Client: This site on a carrier domain-containing protein from Spirochaetota has greasy side chains exposed among charged, mostly acidic ones. How does a binder cover the first without stranding the second away from water?

The target is: MANSDDLKKIIVDIVKDSDVTINTINDDTILIGEDGLFFDSIDVLELIVEIEKKYGIKIKDNHIINEKFNTFKSLDEFITENAKK

The starting minibinder, 67 residues long, is: SEINALIRLIKAAIDEYKYARKRAKTSEEKKAVDEIHDDLLRIISALVEIYGEEFIERIFESFKKLQ

Backbone model:
């Protein structure tokens, strides 16, 4: 639950879609796939770079991407648990 | 510098890809976009191998973060 508006801003900036704003993203928002924000591999790569820079996390395991980047909630929880202050 | 020019070219290619992705309507257009996506990933992966992970960070650096 830390800094969820900051994460939403990162996602909004990557998607660059006027229909996607901080107010349209919620816990159940699907990030990857046709039913969600249409994050493809290039979008995910960009998201990984921004997350690593902002929160000091290293994401090297494809398993983490497949499990934690699926929804906004799962990603937010992963970042909250792994961010180093 | 030559690396800065390459970074600018890749960023422009990604922007054009995202624009084409949004506008593709027909099966042929969507297939072409998928091929461009795969080609960009292949190119980006090769350049990261040559220049290191710092190259990918430079590609996705946002001017909006500086504002």
């Amino acid at each position: 639950m830390a800094n969820s508006d900051d994460l939403k801003k990162i996602i909004v900036d990557i998607v660059k879609d006027s229909d996607v704003t901080i107010n349209t993203i919620n816990d159940d928002t699907i990030l990857i796939g046709e039913d969600g924000l249409f994050f493809d591999s290039i979008d995910v790569l960009e998201l990984i770079v921004e997350i690593e820079k902002k929160y000091g996390i290293k994401i090297k395991d494809n398993h983490i991407i497949n499990e934690k980047f699926n929804t906004f909630k799962s990603l937010d929880e992963f970042i909250t648990e792994n961010a180093k202050k | 510098s030559e690396i800065n020019a390459l970074i600018r070219l890749i960023k422009a290619a990604i922007d054009e890809y995202k624009y084409a992705r949004k506008r593709a309507k027909t099966s042929e257009e969507k297939k072409a976009v998928d091929e461009i996506h795969d080609d960009l990933l292949r190119i980006i992966s090769a350049l990261v191998e040559i220049y290191g992970e710092e190259f990918i960070e430079r590609i996705f650096e946002s001017f909006k973060k500086l504002q």

Consultant: All structures and binding effects here are computed, and none of these binders has been made or tested. Initially, binder helix 1 meets the target's acids: Y17 hydrogen-bonds to D40, K18 pairs with E46, and R21 with D40 and D43. Y17 and helix 2's H37, L40 and L41 surround target I42. From helix 3, F60 covers target I42, L45, E46 and V49. Each trial mutates the current lead and is compared with it.

Client: Do H37V and L40F, in helix 2, enhance binding?

Consultant: No, they are predicted to reduce it, so the starting design stays. H37 lies against target D40 and I42, and L40 against I42. The variant cannot be placed reliably. Losing a polar ring beside an acid or crowding I42 could each be responsible.

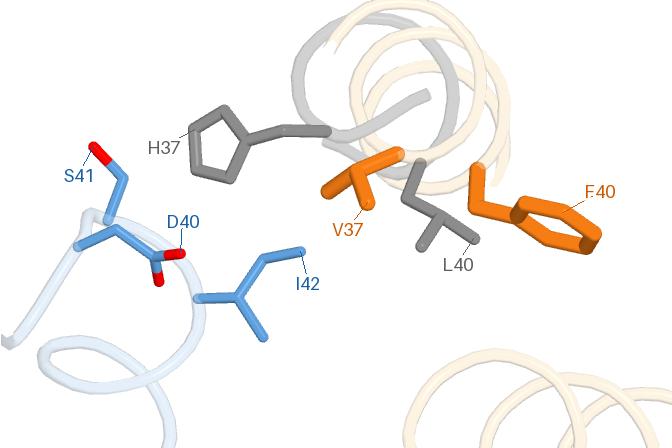
H37V and L40F laid onto the earlier pose near target D40, S41 and I42, with old side chains gray, new ones orange and target residues blue. Only one of the repeated predictions is pictured each time, with dashes for its possible hydrogen bonds; the description keeps to bonds found in a majority of the models.

Client: Do R21I in helix 1 and S62A in helix 3 make the binder stick better?

Consultant: No, predicted binding worsens, and both are dropped. No dependable pose emerges. Isoleucine cannot replace R21's salt bridges to target D40 and D43, while S62 has no lasting contact, so I suspect the arginine's loss.

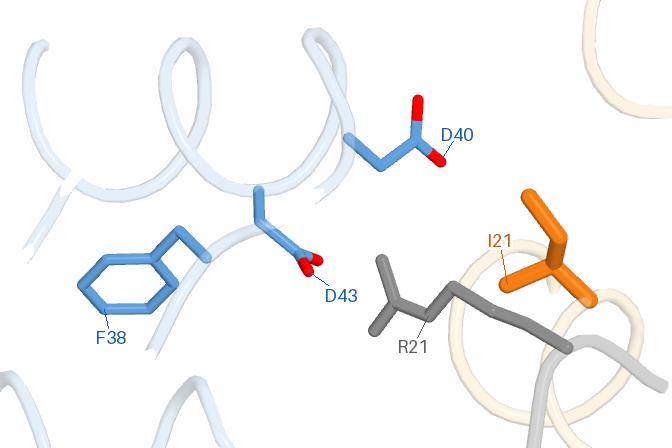
R21I with target F38, D40 and D43.

Client: Do I56K, E57Y and F63Y, all in helix 3, improve binding, or are they a liability?

Consultant: They improve predicted binding and become the current lead. I56 only grazes target L45 and V49, and E57 grazes V49. Now K56 rests on V49 and forms a salt bridge with target E52, while Y57 lies against both and hydrogen-bonds to E52. Each offers carbon for the greasy patch and a polar tip for its rim, a plausible source of the gain. Position 63 makes no stable contact before or after.

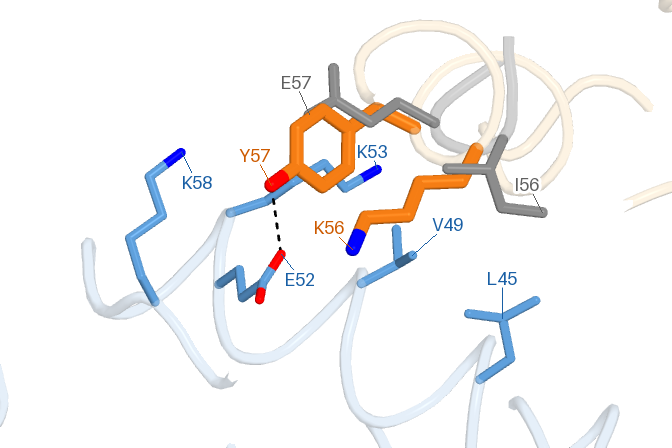
E57Y and I56K with target L45, V49, E52, K53 and K58.

Client: Is complex formation favored or disfavored by D34A and L41A in helix 2?

Consultant: Favored in the model, so both carry forward. Position 34 stays out of contact. L41 leans on target S41, whereas A41 just brushes S41 and I42. Binder H37 gains a hydrogen bond to S41, and Y57 reaches target K53. Less bulk may let the helices settle better, though neither mutation is isolated.

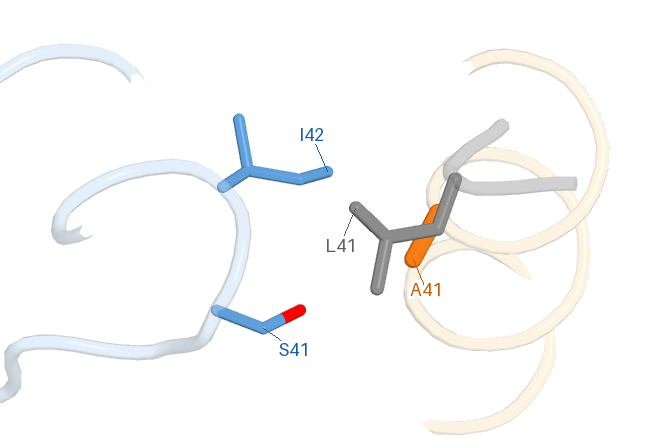
L41A with target S41 and I42.

Client: Does I44M in helix 2 enhance binding?

Consultant: No, computed binding falls, and I44 stays. Either residue only skims target L45, and binder K64 gains contact with target E50, so the contacts don't explain the loss.

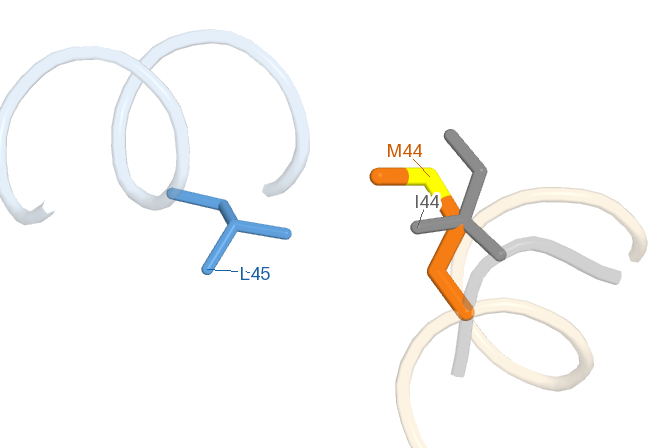
I44M with target L45.

Client: Would D38S in helix 2 make it stick better?

Consultant: No, expected binding stays roughly where it is, and D38 is retained. Neither side chain engages the target. Binder K56 picks up target L45, without evident benefit.

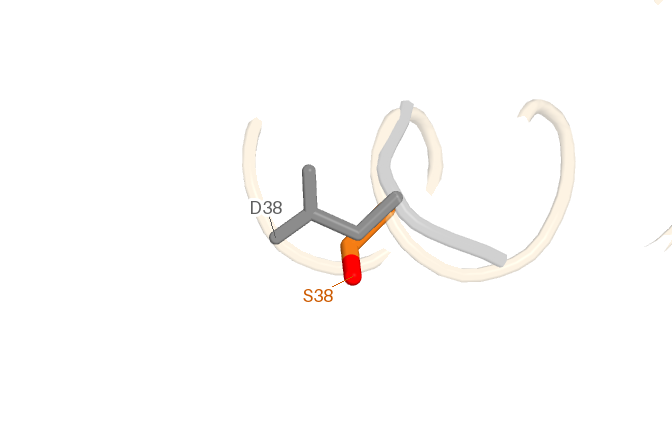
D38S, with no target residue close enough to draw.

Client: Are A41L in helix 2 and F60L in helix 3 an improvement or a liability?

Consultant: A large predicted liability, so neither is kept. The variant has no trustworthy placement. A41L restores bulk beside target S41 and I42, while F60L removes the ring spanning I42, L45, E46 and V49. Earlier designs dock with L41, which points toward the lost ring without proving it.

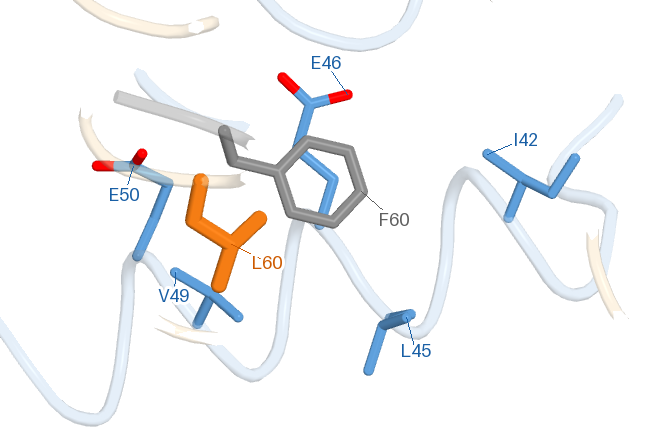
F60L laid onto the earlier pose, with target I42, L45, E46, V49 and E50.

Client: Do I7A in helix 1 and E53D in helix 3 favor or disfavor the complex?

Consultant: They are predicted to favor it, and both join the current lead. Position 7 is out of contact either way. Binder E53 sits near target E52, acid against acid, while the shorter D53 has no steady partner in this model. K56 also gains target L45. Reduced repulsion may help, but I7A could contribute indirectly.

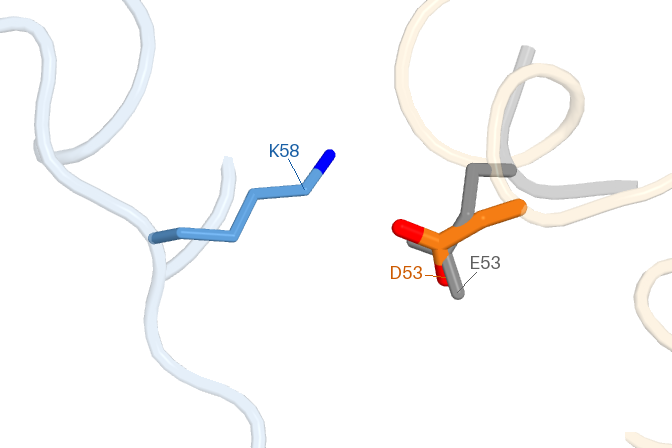
E53D with target K58.

Client: Do Y17F in helix 1 and F60Q in helix 3 enhance binding?

Consultant: No, modelled binding drops sharply, and both are discarded. The pose becomes uncertain. Y17F removes the hydroxyl that bonds to target D40, and F60Q puts a polar amide where a ring covers L45, E46 and V49. Either could be costly.

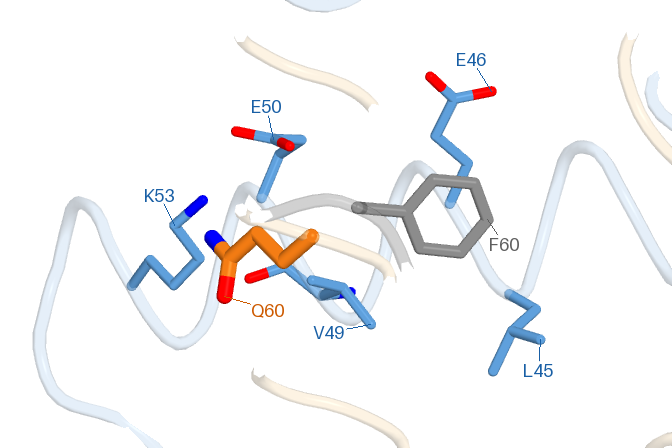
F60Q laid onto the earlier pose, with target L45, E46, V49, E50 and K53.

Client: What is your view of K18L in helix 1 with F60M and E61K in helix 3? Do they stick better?

Consultant: No, predicted binding is far worse, leaving the current lead unchanged. No convincing complex emerges. Leucine cannot keep K18's salt bridges to target D43 and E46, and methionine lacks F60's flat face. E61 has no regular contact to lose. The blame cannot be divided.

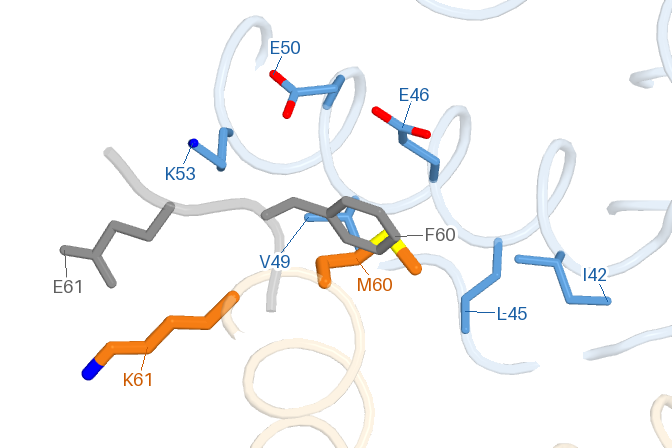
F60M and E61K with target I42, L45, E46, V49, E50 and K53.

Client: Does K11A in helix 1 improve binding, or is it a liability?

Consultant: It greatly improves predicted binding and enters the current lead. Neither residue holds a target contact. Elsewhere, binder Y63 settles against target E46, and K64 pairs with E50, although it also nears the like-charged K53. Alanine favors helices and may adjust how the bundle sits, but that is inference.

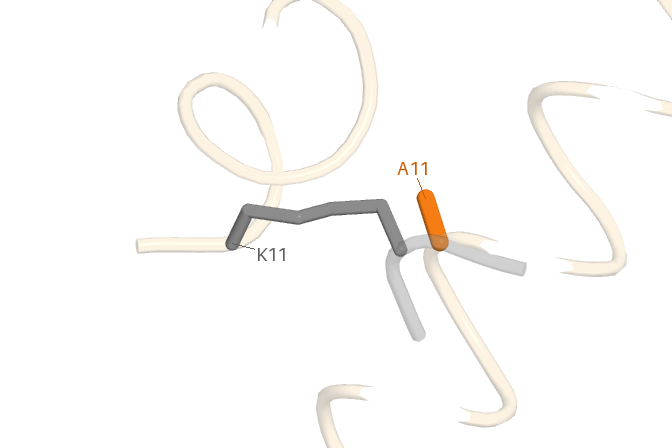
K11A, with no target residue near enough to show.

Client: Is complex formation favored by A20L in helix 1 with K31R and A46D in helix 2?

Consultant: It is essentially unaffected in the prediction, so they are left out. None engages the target before or after. Binder K22 and Q67 lose their contacts with target K16, suggesting those are dispensable.

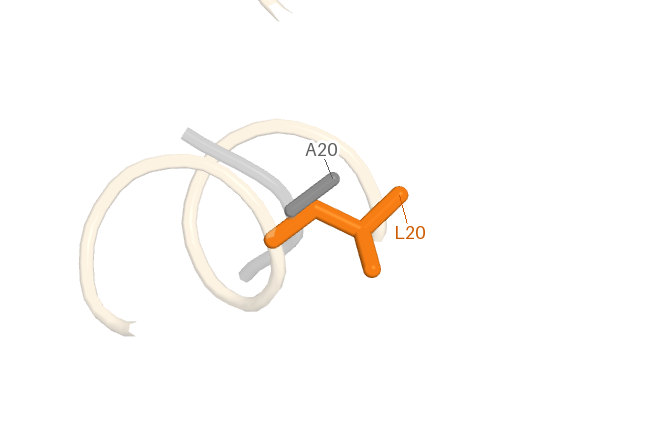
A20L, with no target residue within drawing range.

Client: Do Y17F and K18M, together in helix 1, enhance binding?

Consultant: No, they greatly reduce computed binding and are not adopted. The binder takes a different pose. F17 loses tyrosine's hydrogen bond to target D40 and scarcely reaches I42. M18 lies against E46 but loses lysine's salt bridges to D43 and E46. Similar shapes apparently cannot replace those polar tips.

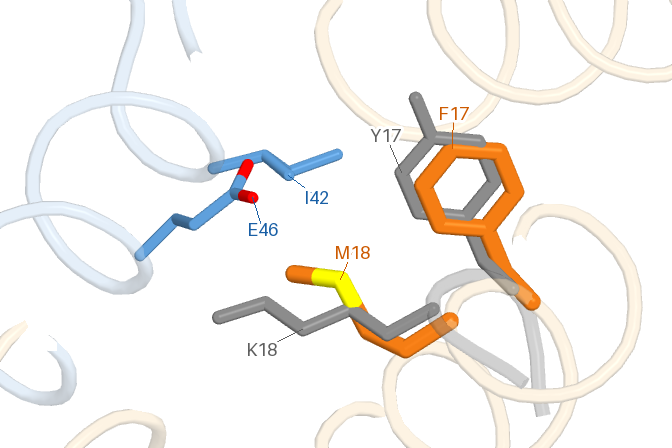
K18M and Y17F with target I42 and E46, the old binder laid onto the new pose.

Client: Do A46D in helix 2 and E61D in helix 3 make it stick better?

Consultant: No, predicted binding hardly moves, and the current lead stands. Binder position 46 remains out of contact. D61 forms a salt bridge with target K53, which E61 only brushes, while binder Q67 loses target K16.

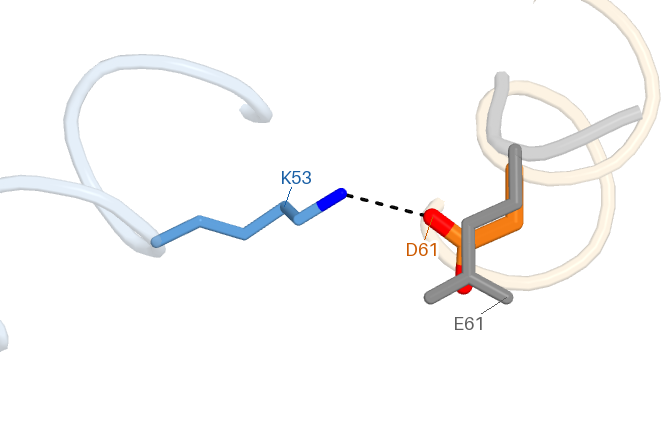
E61D with target K53.

Client: Are R42N in helix 2, with K56I and F60Y in helix 3, helpful or a liability?

Consultant: A severe liability in the model, so all are dropped. Binder position 42 has no contact either way. I56 keeps target L45 but gives up V49 and the E52 salt bridge. Y60 retains phenylalanine's contacts and hydrogen-bonds to target I42's backbone. Binder Y57 loses target K53, and K22 loses K16. The missing lysine may matter, or the buried hydroxyl may disturb the fit.

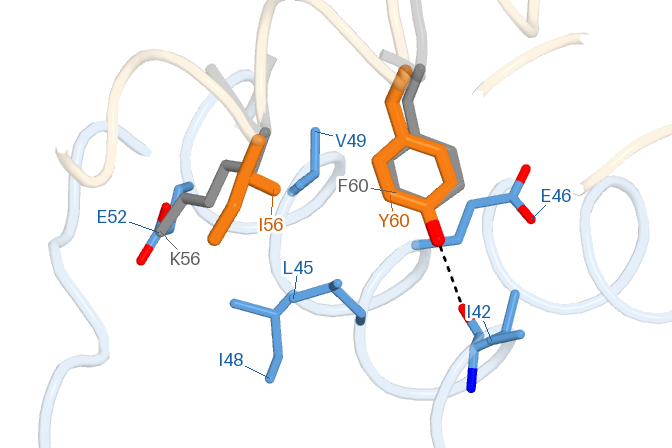
F60Y and K56I with target I42, L45, E46, I48, V49 and E52.

Client: Does R23N in helix 1 favor or disfavor complex formation?

Consultant: Neither, by prediction, and R23 stays. Neither side chain engages the target. Binder K22 loses its hydrogen bond to target K16's backbone at no apparent cost.

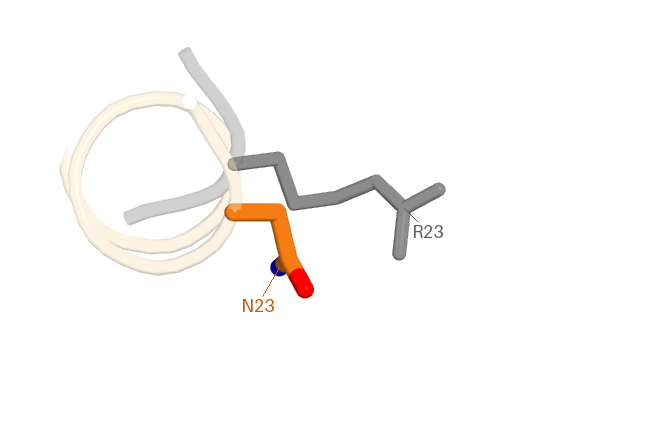
R23N, with no target residue close enough to draw.

Client: Do D39N and S45G in helix 2 enhance binding?

Consultant: No, expected binding is about the same, so neither carries forward. Both positions lack stable target contacts before and after, which fits their tolerance.

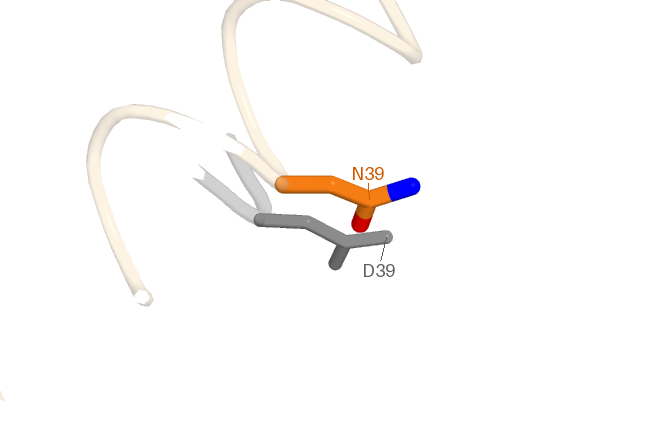
D39N, with no target residue near enough to show.

Client: Does E61D alone, in helix 3, make the binder stick better?

Consultant: No, modelled binding stays roughly level, and E61 remains. A glancing contact with target K53 again becomes a salt bridge. At this edge, pairing may only repay the cost of shedding water.

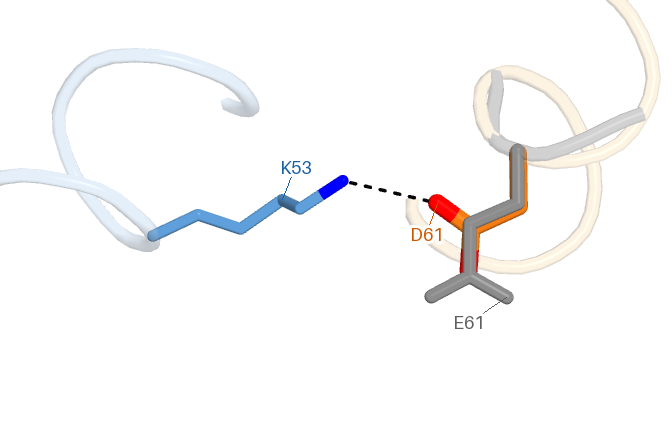
E61D on its own, with target K53.

Client: Which design comes out best?

Consultant: The one carrying I7A, K11A, D34A, L41A, E53D, I56K, E57Y and F63Y. Its predicted binding is far better than the start's, with a confidently modelled interface.

Its sequence is: SEINALARLIAAAIDEYKYARKRAKTSEEKKAVAEIHDDLARIISALVEIYGDEFKYRIFESYKKLQ

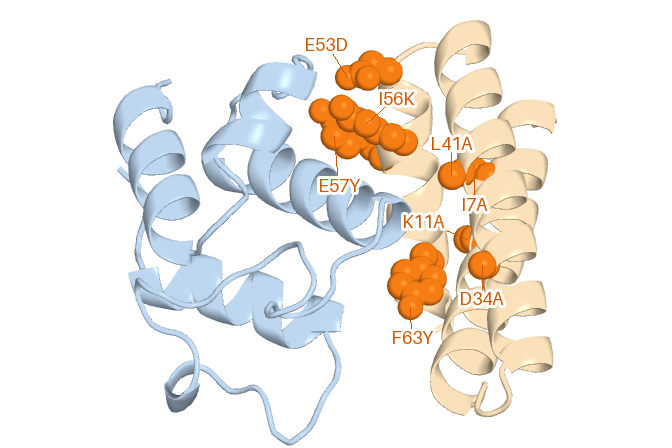
The final complex, target pale blue and binder pale orange, with side chains that differ from the start as orange spheres.

Client: So what does this target want from a binder?

Consultant: The predictions favor nonpolar cover bordered by polar partners. Binder I14, Y17, H37 and L40 enclose target I42, and phenylalanine at 60 covers L45 and V49. Target D40, D43 and E46 are best met by Y17's hydroxyl and positive charges at 18 and 21. K56 and Y57 cover V49 while bonding to E52, and Y63 and K64 extend the interface to E46 and E50. Alanine is favored at 11 and, less certainly, at 41, where H37 bonds to nearby target S41.

The predictions argue against making 17, 18 or 21 purely greasy, replacing F60, or putting methionine at 44, though only the last is tried alone. Extra contacts with target K16 or K53 seem to buy little. Nor is every like-charge pairing prohibitive: in the final model, binder D53 does lie near target E52, and K64 near target K53.